The surface this binder covers on RuvA, a subunit of the Holliday junction branch migration complex from Peptoclostridium, runs from a strand and loop near the N-terminus, across neighboring helices and loops, to a group of C-terminal helices. The binder is a 92-residue minibinder that meets it mainly through one loop and its fourth helix. Every structure and every effect on binding described here comes from computation, not measurement.

Target sequence: MYNYIKGRVEDISEGFVVLESSGIGYNINATFGTISRLSLGEEIKLHVKLIVREDEMSIYGFGTRDEKEMFELLIGVSSIGPRSAINILSFPESGSIAGYIMNADIRSLSKFPGVGKKTAERIVLELRDKLSKRGWTEQECALSEIPEHSELDEAVQALAALGYSESEARAAAAKAAETAQGTQELIKLSFKYLAR

Starting binder, the initial lead: GEEELYEKMKEVLREFMQENPVYKKYAFSDEQIEEVIELIREYGFSEEMKEKAEKFIEEHLKEPTPYAMHFEREFFRALSILEFMYIASKYQ

The two are predicted to dock like this:
Amino acid sequence: MYNYIKGRVEDISEGFVVLESSGIGYNINATFGTISRLSLGEEIKLHVKLIVREDEMSIYGFGTRDEKEMFELLIGVSSIGPRSAINILSFPESGSIAGYIMNADIRSLSKFPGVGKKTAERIVLELRDKLSKRGWTEQECALSEIPEHSELDEAVQALAALGYSESEARAAAAKAAETAQGTQELIKLSFKYLAR
Amino acid sequence: GEEELYEKMKEVLREFMQENPVYKKYAFSDEQIEEVIELIREYGFSEEMKEKAEKFIEEHLKEPTPYAMHFEREFFRALSILEFMYIASKYQ
């Protein structure tokens, strides 16, 4: 029914966002990766899937088409409902899920919320070929929206918190990172370059 | 001085652990912010401080939901930033 919703972010909570579009506030269930990138007041577009059941009408939203595709594949597996699929895709290791499926890594899949050994086996059985045909091989796919932060980023944030401009801190820390071995040397060399 | 550093550390903790709407359900109280700073005052960034911080966040989170796991990761990232601030303050 609905392919996407474009609107303004009016509220953010654990597991959902409210998008206002043309005077309507849509409650949209979304993954951690999708929600964590949003800011209040921002105008965005989410790919959506409307799920209609006898006692439920829910909108599920995704920041990327790959994330939506993986959601749709997961809910096609028996014993995996929409809420379970959102939780699976919100797990910190969710960016590796395509690789786990392609490698038949039952152990890693069983660590996802609500996924036991039998469900993990069904996921591999039902989805491995589908992922292969779509070009989803052993590499991490674009559905990983969870930010990764480097030691360099942490150093820049620390220097900024101490009063240095972000651009000065980044330039100094980046130069220090070329030769620094470890955290203390990174900071020490960053200050050396800030003094210049 | 040294008290100014701790106030800046509290501000980082508030930003990471209290003010992010994604983690509204898990947000630290002001008392919890102070408690973490007191661990740092008493133990520095020693192994003992890190062990106590790990217990602190485990007791705070209770259940391993995906959002709780992300919040825990943010807590340790915040502590890493505070450690960088501490180290950096020695070279100013």
């Amino acid at each position: 029914m609905y392919n996407y919703i474009k609107g303004r972010v009016e509220d953010i909570s654990e597991g959902f966002v409210v998008l206002e579009s043309s005077g309507i506030g849509y409650n949209i269930n979304a993954t951690f990766g999708t929600i964590s990138r949003l800011s209040l007041g921002e105008e965005i577009k989410l790919h959506v899937k409307l799920i209609v059941r006898e006692d439920e009408m829910s909108i599920y939203g995704f920041g990327t088409r790959d994330e939506k595709e993986m959601f749709e594949l997961l809910i096609g597996v028996s014993s995996i409902g929409p809420r379970s699929a959102i939780n699976i895709l919100s797990f910190p290791e969710s960016g590796s899920i395509a690789g786990y499926i392609m490698n038949a890594d039952i152990r890693s899949l069983s660590k996802f919320p609500g996924v036991g050994k039998k469900t993990a086996e069904r996921i591999v059985l039902e989805l491995r070929d589908k992922l292969s045909k779509r070009g989803w091989t052993e590499q991490e796919c674009a559905l990983s929206e969870i930010p990764e932060h480097s030691e360099l980023d942490e150093a820049v944030q620390a220097l900024a918190a101490l009063g240095y401009s972000e651009s000065e801190a980044r330039a100094a820390a980046a130069k220090a990172a070329e030769t620094a071995q470890g955290t203390q040397e990174l900071i020490k060399l960053s200050f050396k370059y800030l003094a210049r | 001085g040294e008290e100014e550093l701790y106030e800046k550390m509290k501000e980082v903790l508030r930003e990471f652990m209290q003010e992010n709407p994604v983690y509204k359900k898990y947000a630290f109280s002001d008392e919890q912010i102070e408690e973490v700073i007191e661990l740092i005052r008493e133990y520095g960034f020693s192994e003992e401080m890190k062990e106590k911080a790990e217990k602190f966040i485990e007791e705070h989170l209770k259940e391993p939901t995906p959002y709780a796991m992300h919040f825990e990761r943010e807590f340790f990232r915040a502590l890493s930033i505070l450690e960088f601030m501490y180290i950096a303050s020695k070279y100013q």

Each variant is built on the current lead and compared with it. Replacements are always in the binder.

What does K24R do to a loop lysine that only grazes target D11, I12 and S13?

Result: Predicted binding is unchanged. Arginine stays just as loosely associated with that strand, so exchanging one long cation for another seems to offer nothing new. K24 stays.

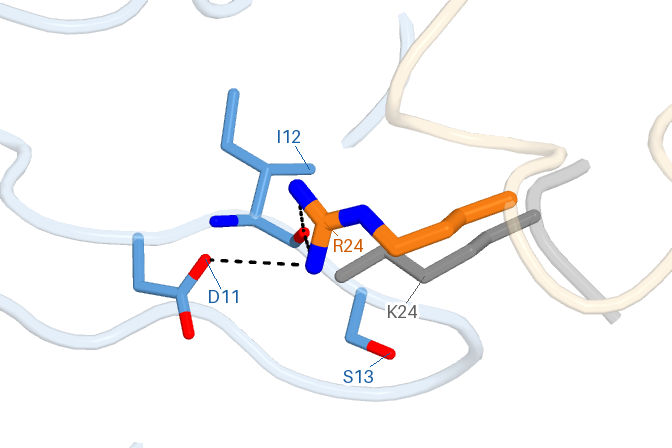
K24R beside target D11, I12 and S13, with the old side chain in gray, the new one in orange and target residues in blue. These views use one predicted model apiece and draw its polar contacts as dashes; the text follows the consensus of the predictions, so the two can differ.

Does E54R matter, reversing a charge in helix 3 where the glutamate has no lasting contact with the target?

Result: The calculation favors neither version. Arginine finds no partner on the target either, probably because it lies too far away, and the lead is retained.

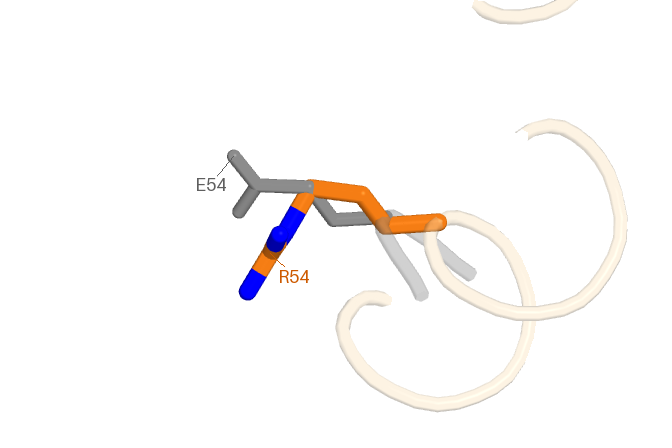
E54R, with no target residue near enough to be drawn.

How does K25Y fare, putting a ring in place of a loop lysine that brushes target E14?

Result: It ranks level with the lead and is set aside. Tyrosine rests against target S13, and binder N20 now touches and hydrogen-bonds to target S36 while also meeting F32. These added contacts bring no evident benefit.

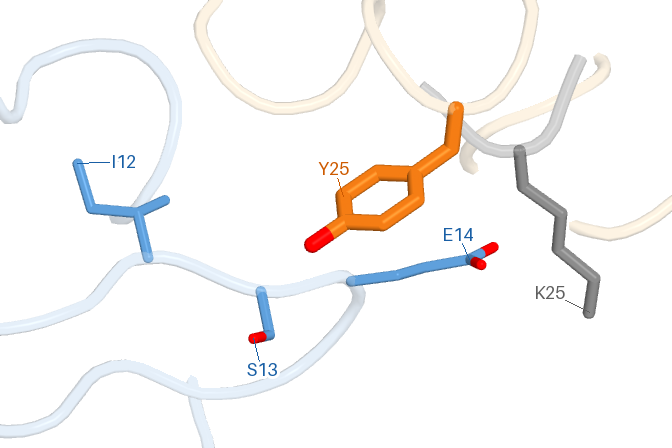
K25Y with target I12, S13 and E14.

What follows from I87L/Y91L, near the end of helix 4? I87 lies against target Q184 and I187, and Y91 against target K188 and F191.

Result: Predicted binding holds steady, and neither replacement is kept. L87 retains only I187, while L91 keeps K188 and trades F191 for I187. Binder V22 also loses target I35. This end of the helix appears to accept different nonpolar shapes.

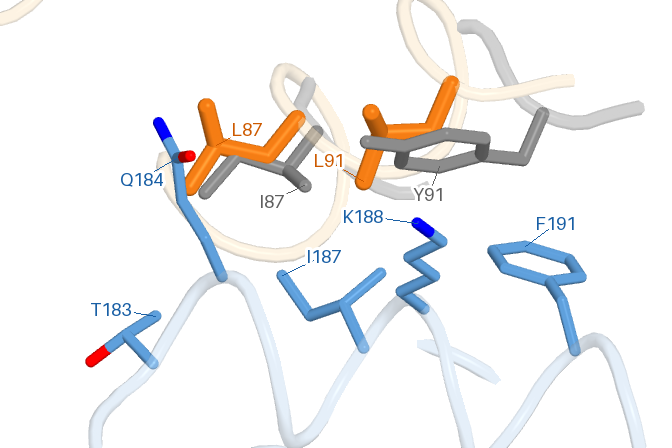
I87L/Y91L with target T183, Q184, I187, K188 and F191.

What about I87M/A88L, which changes the same isoleucine and enlarges an alanine facing target F191?

Result: By the score, the variant is neither superior nor inferior. M87 touches I187, and L88 reaches target A158, L159, L162 and I187. Binder K24 gains a salt bridge to target D11, but positions 88 and 92 both lose F191. Gains and losses may cancel, and the lead stands.

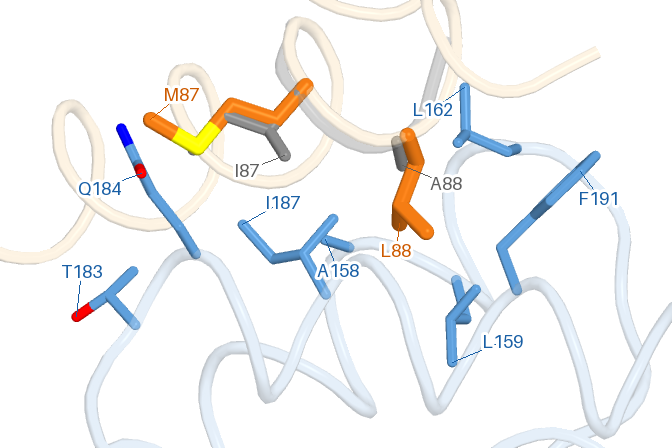
I87M/A88L among target A158, L159, L162, T183, Q184, I187 and F191.

How does the interface respond to H70F? This helix 4 histidine sits among target F32, P92 and I146 and hydrogen-bonds to the backbone of target S90.

Result: The variant is disfavored by the calculation, so H70 stays. The complex can no longer be modelled reliably, leaving the new contacts unknown. Phenylalanine might seem suited to these nonpolar neighbors, but it is larger and lacks ring nitrogens, so it plausibly leaves the S90 backbone without a partner.

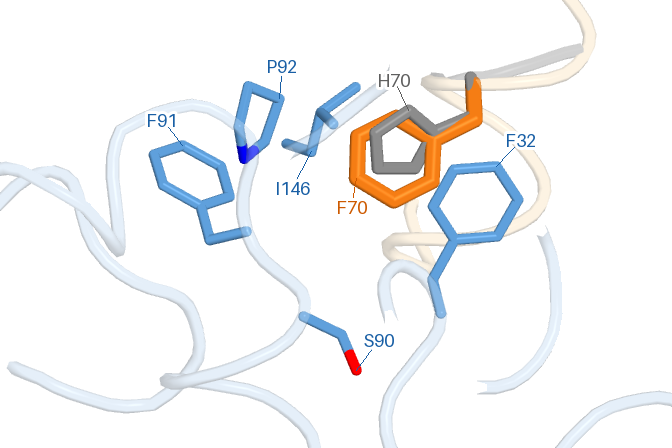
H70F with target F32, S90, F91, P92 and I146.

What is the effect of M69I, next door, where methionine leans on target F91 and P92?

Result: There is no appreciable shift in predicted binding. Isoleucine meets the same residues, suggesting that a flexible or a branched nonpolar chain serves equally well. M69 remains.

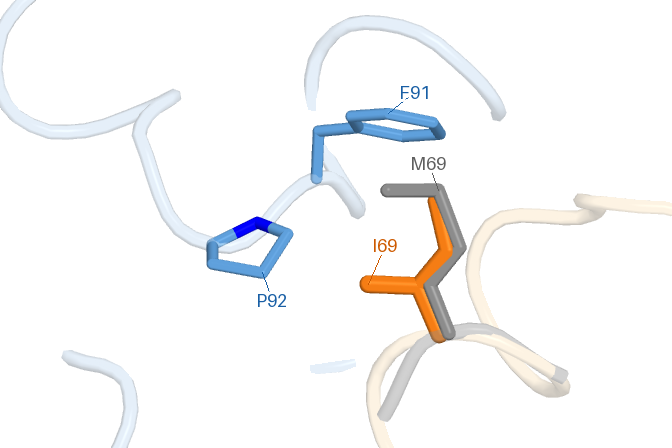
M69I against target F91 and P92.

Where does P21Y/S80V land? Loop residue P21 contacts target I12, and S80 in helix 4 hydrogen-bonds to target E154.

Result: It ranks alongside the lead and is not adopted. Y21 keeps I12 and adds a hydrogen bond to the backbone of target L38. V80 touches E154 but cannot hydrogen-bond through its side chain, and binder F84 loses target A158. The replacements could be individually neutral or could offset each other.

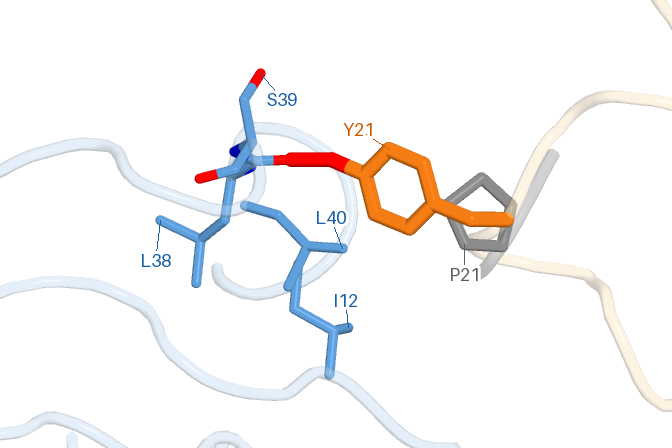
P21Y with target I12, L38, S39 and L40.

What happens with N20K/S80R? Loop residue N20 has no persistent target contact, while S80 has its hydrogen bond to target E154.

Result: Predicted binding is improved, and this variant becomes the current lead. R80 lies along E154 and forms a salt bridge with it. K20 makes no steady contact, yet its loop engages further: binder V22 reaches target S36, and binder K24 pairs with target D11 and hydrogen-bonds to the I12 backbone. The charge pair at position 80 is an appealing explanation, but the loop may also contribute, and neither replacement is tested alone.

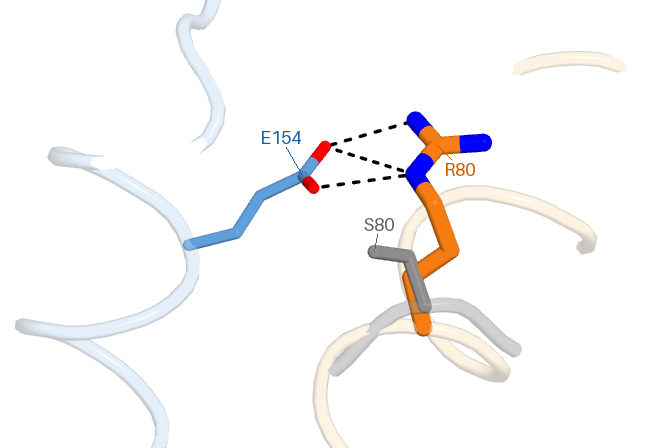
S80R next to target E154.

How does P21N compare, making the loop proline that rests on target I12 polar?

Result: It ranks worse, and P21 is retained. Asparagine only skims target I12 and L40, and binder K24 loses its hydrogen bond to the I12 backbone. Since tyrosine kept the I12 contact in a variant that held level, the position may need a side chain able to cover that nonpolar residue, though not necessarily proline.

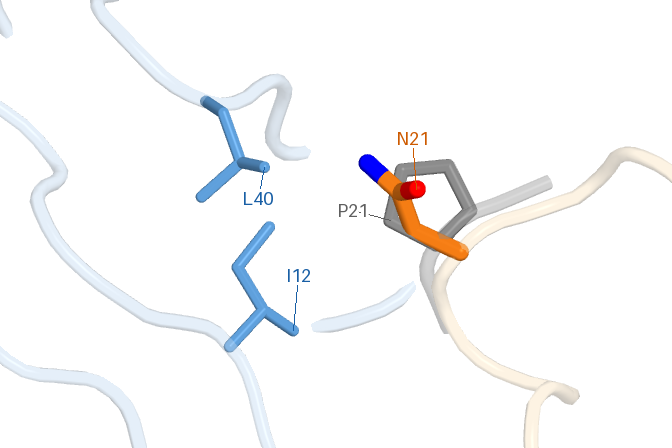
P21N near target I12 and L40.

What comes of T65P/Y91F? T65, just before helix 4, has a faint contact with target E14, and Y91 in this lead touches target K188.

Result: The calculation shows no preference, so the lead carries on. P65 meets target F91, and binder F91 contacts target K188 and F191, while binder Y67 loses its close fit against target G15. The rearrangement yields no apparent net gain.

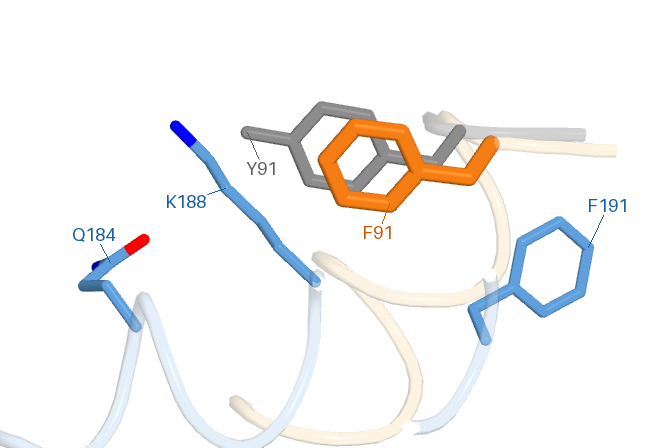
Y91F with target Q184, K188 and F191.

What does P66I do at the start of helix 4, where proline contacts target N87 and S90?

Result: This replacement is predicted to boost binding and joins the lead. Isoleucine keeps both neighbors and extends to target F91 and P113. Its branched side chain probably buries nonpolar surface that the compact proline ring cannot reach.

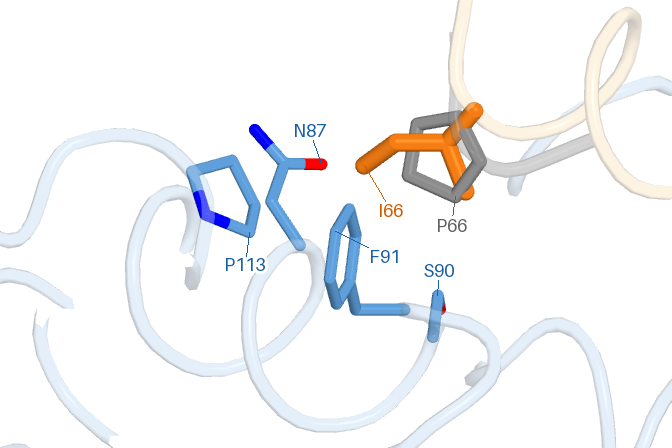
P66I with target N87, S90, F91 and P113.

What does Y91F do on its own, now that the tyrosine lies against both target K188 and F191?

Result: Predicted binding stays where it was. Phenylalanine makes the same contacts, so the hydroxyl appears dispensable. The lead keeps Y91.

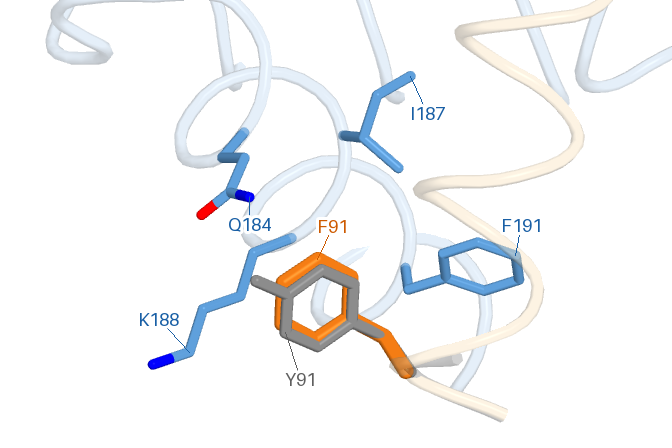
Y91F alongside target Q184, I187, K188 and F191.

How does V22K/M85I turn out? Loop residue V22 nestles against target F32, I35 and S36, and M85 in helix 4 against target A158, A161 and L162.

Result: The variant is markedly inferior by the score and is discarded. K22 keeps the valine's neighbors and adds a hydrogen bond to S36, but brings a charge to a largely nonpolar patch. I85 falls short of L162, binder K8 loses both its contact and its backbone hydrogen bond with L162, and the salt bridge from binder K24 to target D11 disappears. Either replacement, or both, could be responsible.

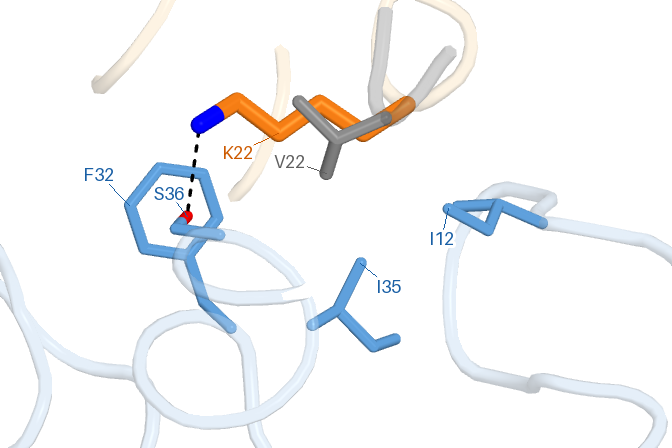
V22K with target I12, F32, I35 and S36.

What is the outcome of Y26R/R77T? Loop residue Y26 hydrogen-bonds to target E14, and R77 in helix 4 contacts target H149 and E154 and hydrogen-bonds to Q157.

Result: The ranking is essentially the same, and the lead is unaltered. R26 forms a salt bridge with E14 while binder K25 loses its own, so one charge pair may simply substitute for another. T77 keeps H149 and E154 but gives up Q157. Binder E74 gains a hydrogen bond to H149, whereas binder V22 and I66 lose target F32 and N87, respectively.

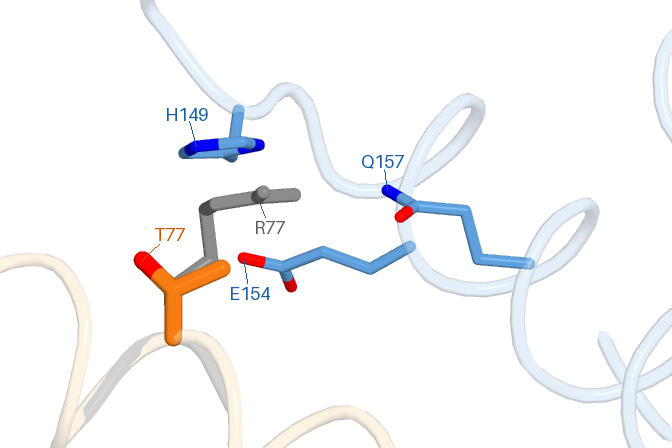
R77T with target H149, E154 and Q157.

What does F84K bring about? This helix 4 phenylalanine is surrounded by target E151, E154, A155, T183 and I187.

Result: The calculation favors it, and K84 enters the lead. Lysine forms salt bridges with E151 and E154 while still touching A155, T183 and I187. It likely suits this mixed site because its carbon chain preserves nonpolar contact and its charged tip complements glutamates that a phenyl ring cannot pair with.

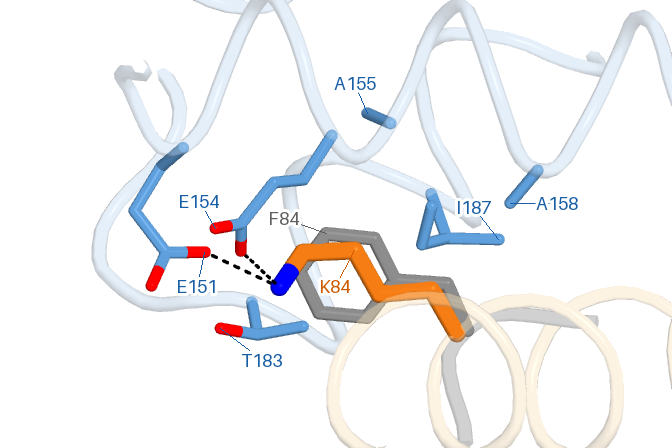
F84K among target E151, E154, A155, A158, T183 and I187.

How does Y67K fare, early in helix 4? The tyrosine lies against target E14 and F32 and hydrogen-bonds to the backbone of target G15.

Result: Predicted binding is sharply reduced, so Y67 stays. Lysine forms a salt bridge with E14 and still touches F32, but the G15 hydrogen bond is gone. The binder loop loosens too: P21 loses target I12, V22 loses I35, and K24 loses D11. The tyrosine seems to brace this region in a way that a charge pair cannot replace.

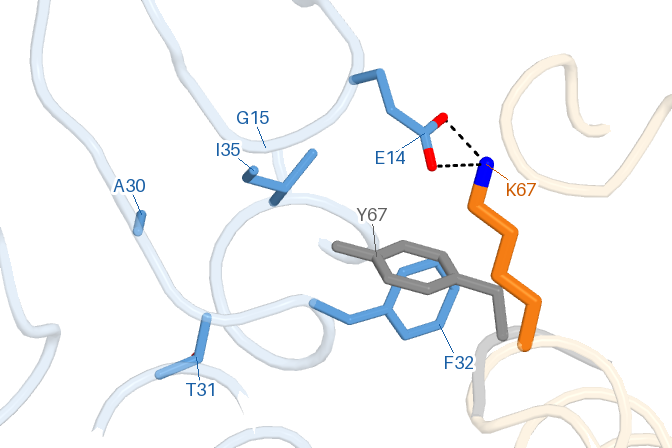
Y67K with target E14, G15, A30, T31, F32 and I35.

What results from H70I/R80F? H70 contacts target F32, P92 and I146 and bonds to the S90 backbone, while R80 is salt-bridged to target E154.

Result: It ranks far worse and is dropped. No dependable bound arrangement emerges, so new contacts cannot be assigned. Neither new side chain can make its predecessor's polar interaction. The outcome is consistent with H70F, but the two replacements' shares cannot be separated.

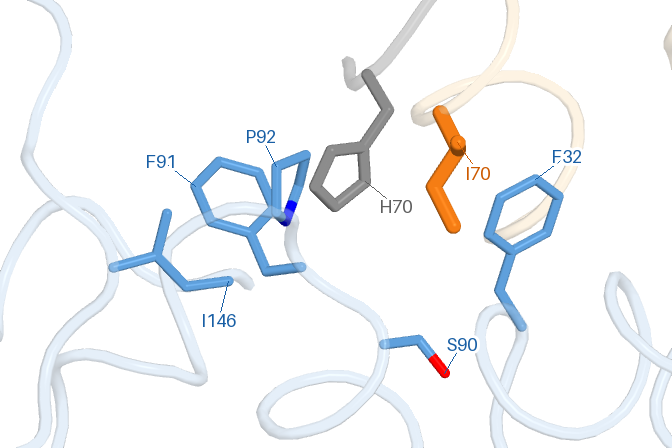
H70I with target F32, S90, F91, P92 and I146.

The best design overall carries N20K/P66I/F84K together with S80R. It ranks far better than the starting binder, and its interface is predicted with confidence.

Final sequence: GEEELYEKMKEVLREFMQEKPVYKKYAFSDEQIEEVIELIREYGFSEEMKEKAEKFIEEHLKEPTIYAMHFEREFFRALRILEKMYIASKYQ

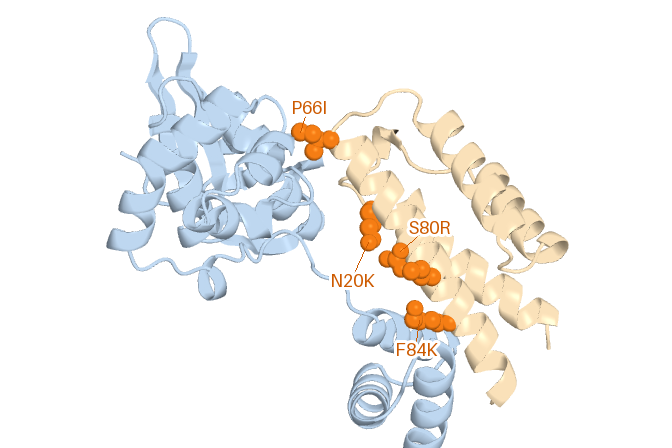
The whole final complex, with the target in pale blue, the binder in pale orange and side chains that differ from the start as orange spheres.

For this target, the predictions favor a helix that matches each patch along its path. At its start, they favor a branched nonpolar residue at binder position 66 reaching target F91 and P113, with tyrosine at 67 and histidine at 70 combining ring contacts near target F32 with hydrogen bonds to the target backbone. Farther along, they favor long cations facing target E151 and E154: lysine at 84 and, less certainly, arginine at 80. In the binder loop, position 21 should cover target I12. Valine at 22 and methionine at 85 are prudent to keep, although they were only changed together.

Binder positions 69, 87, 88 and 91 tolerate the nonpolar alternatives tried, with no predicted gain. The calculations argue against asparagine at 21, against nonpolar substitutes for H70, and against giving up the ring and backbone hydrogen bond of Y67 for a salt bridge.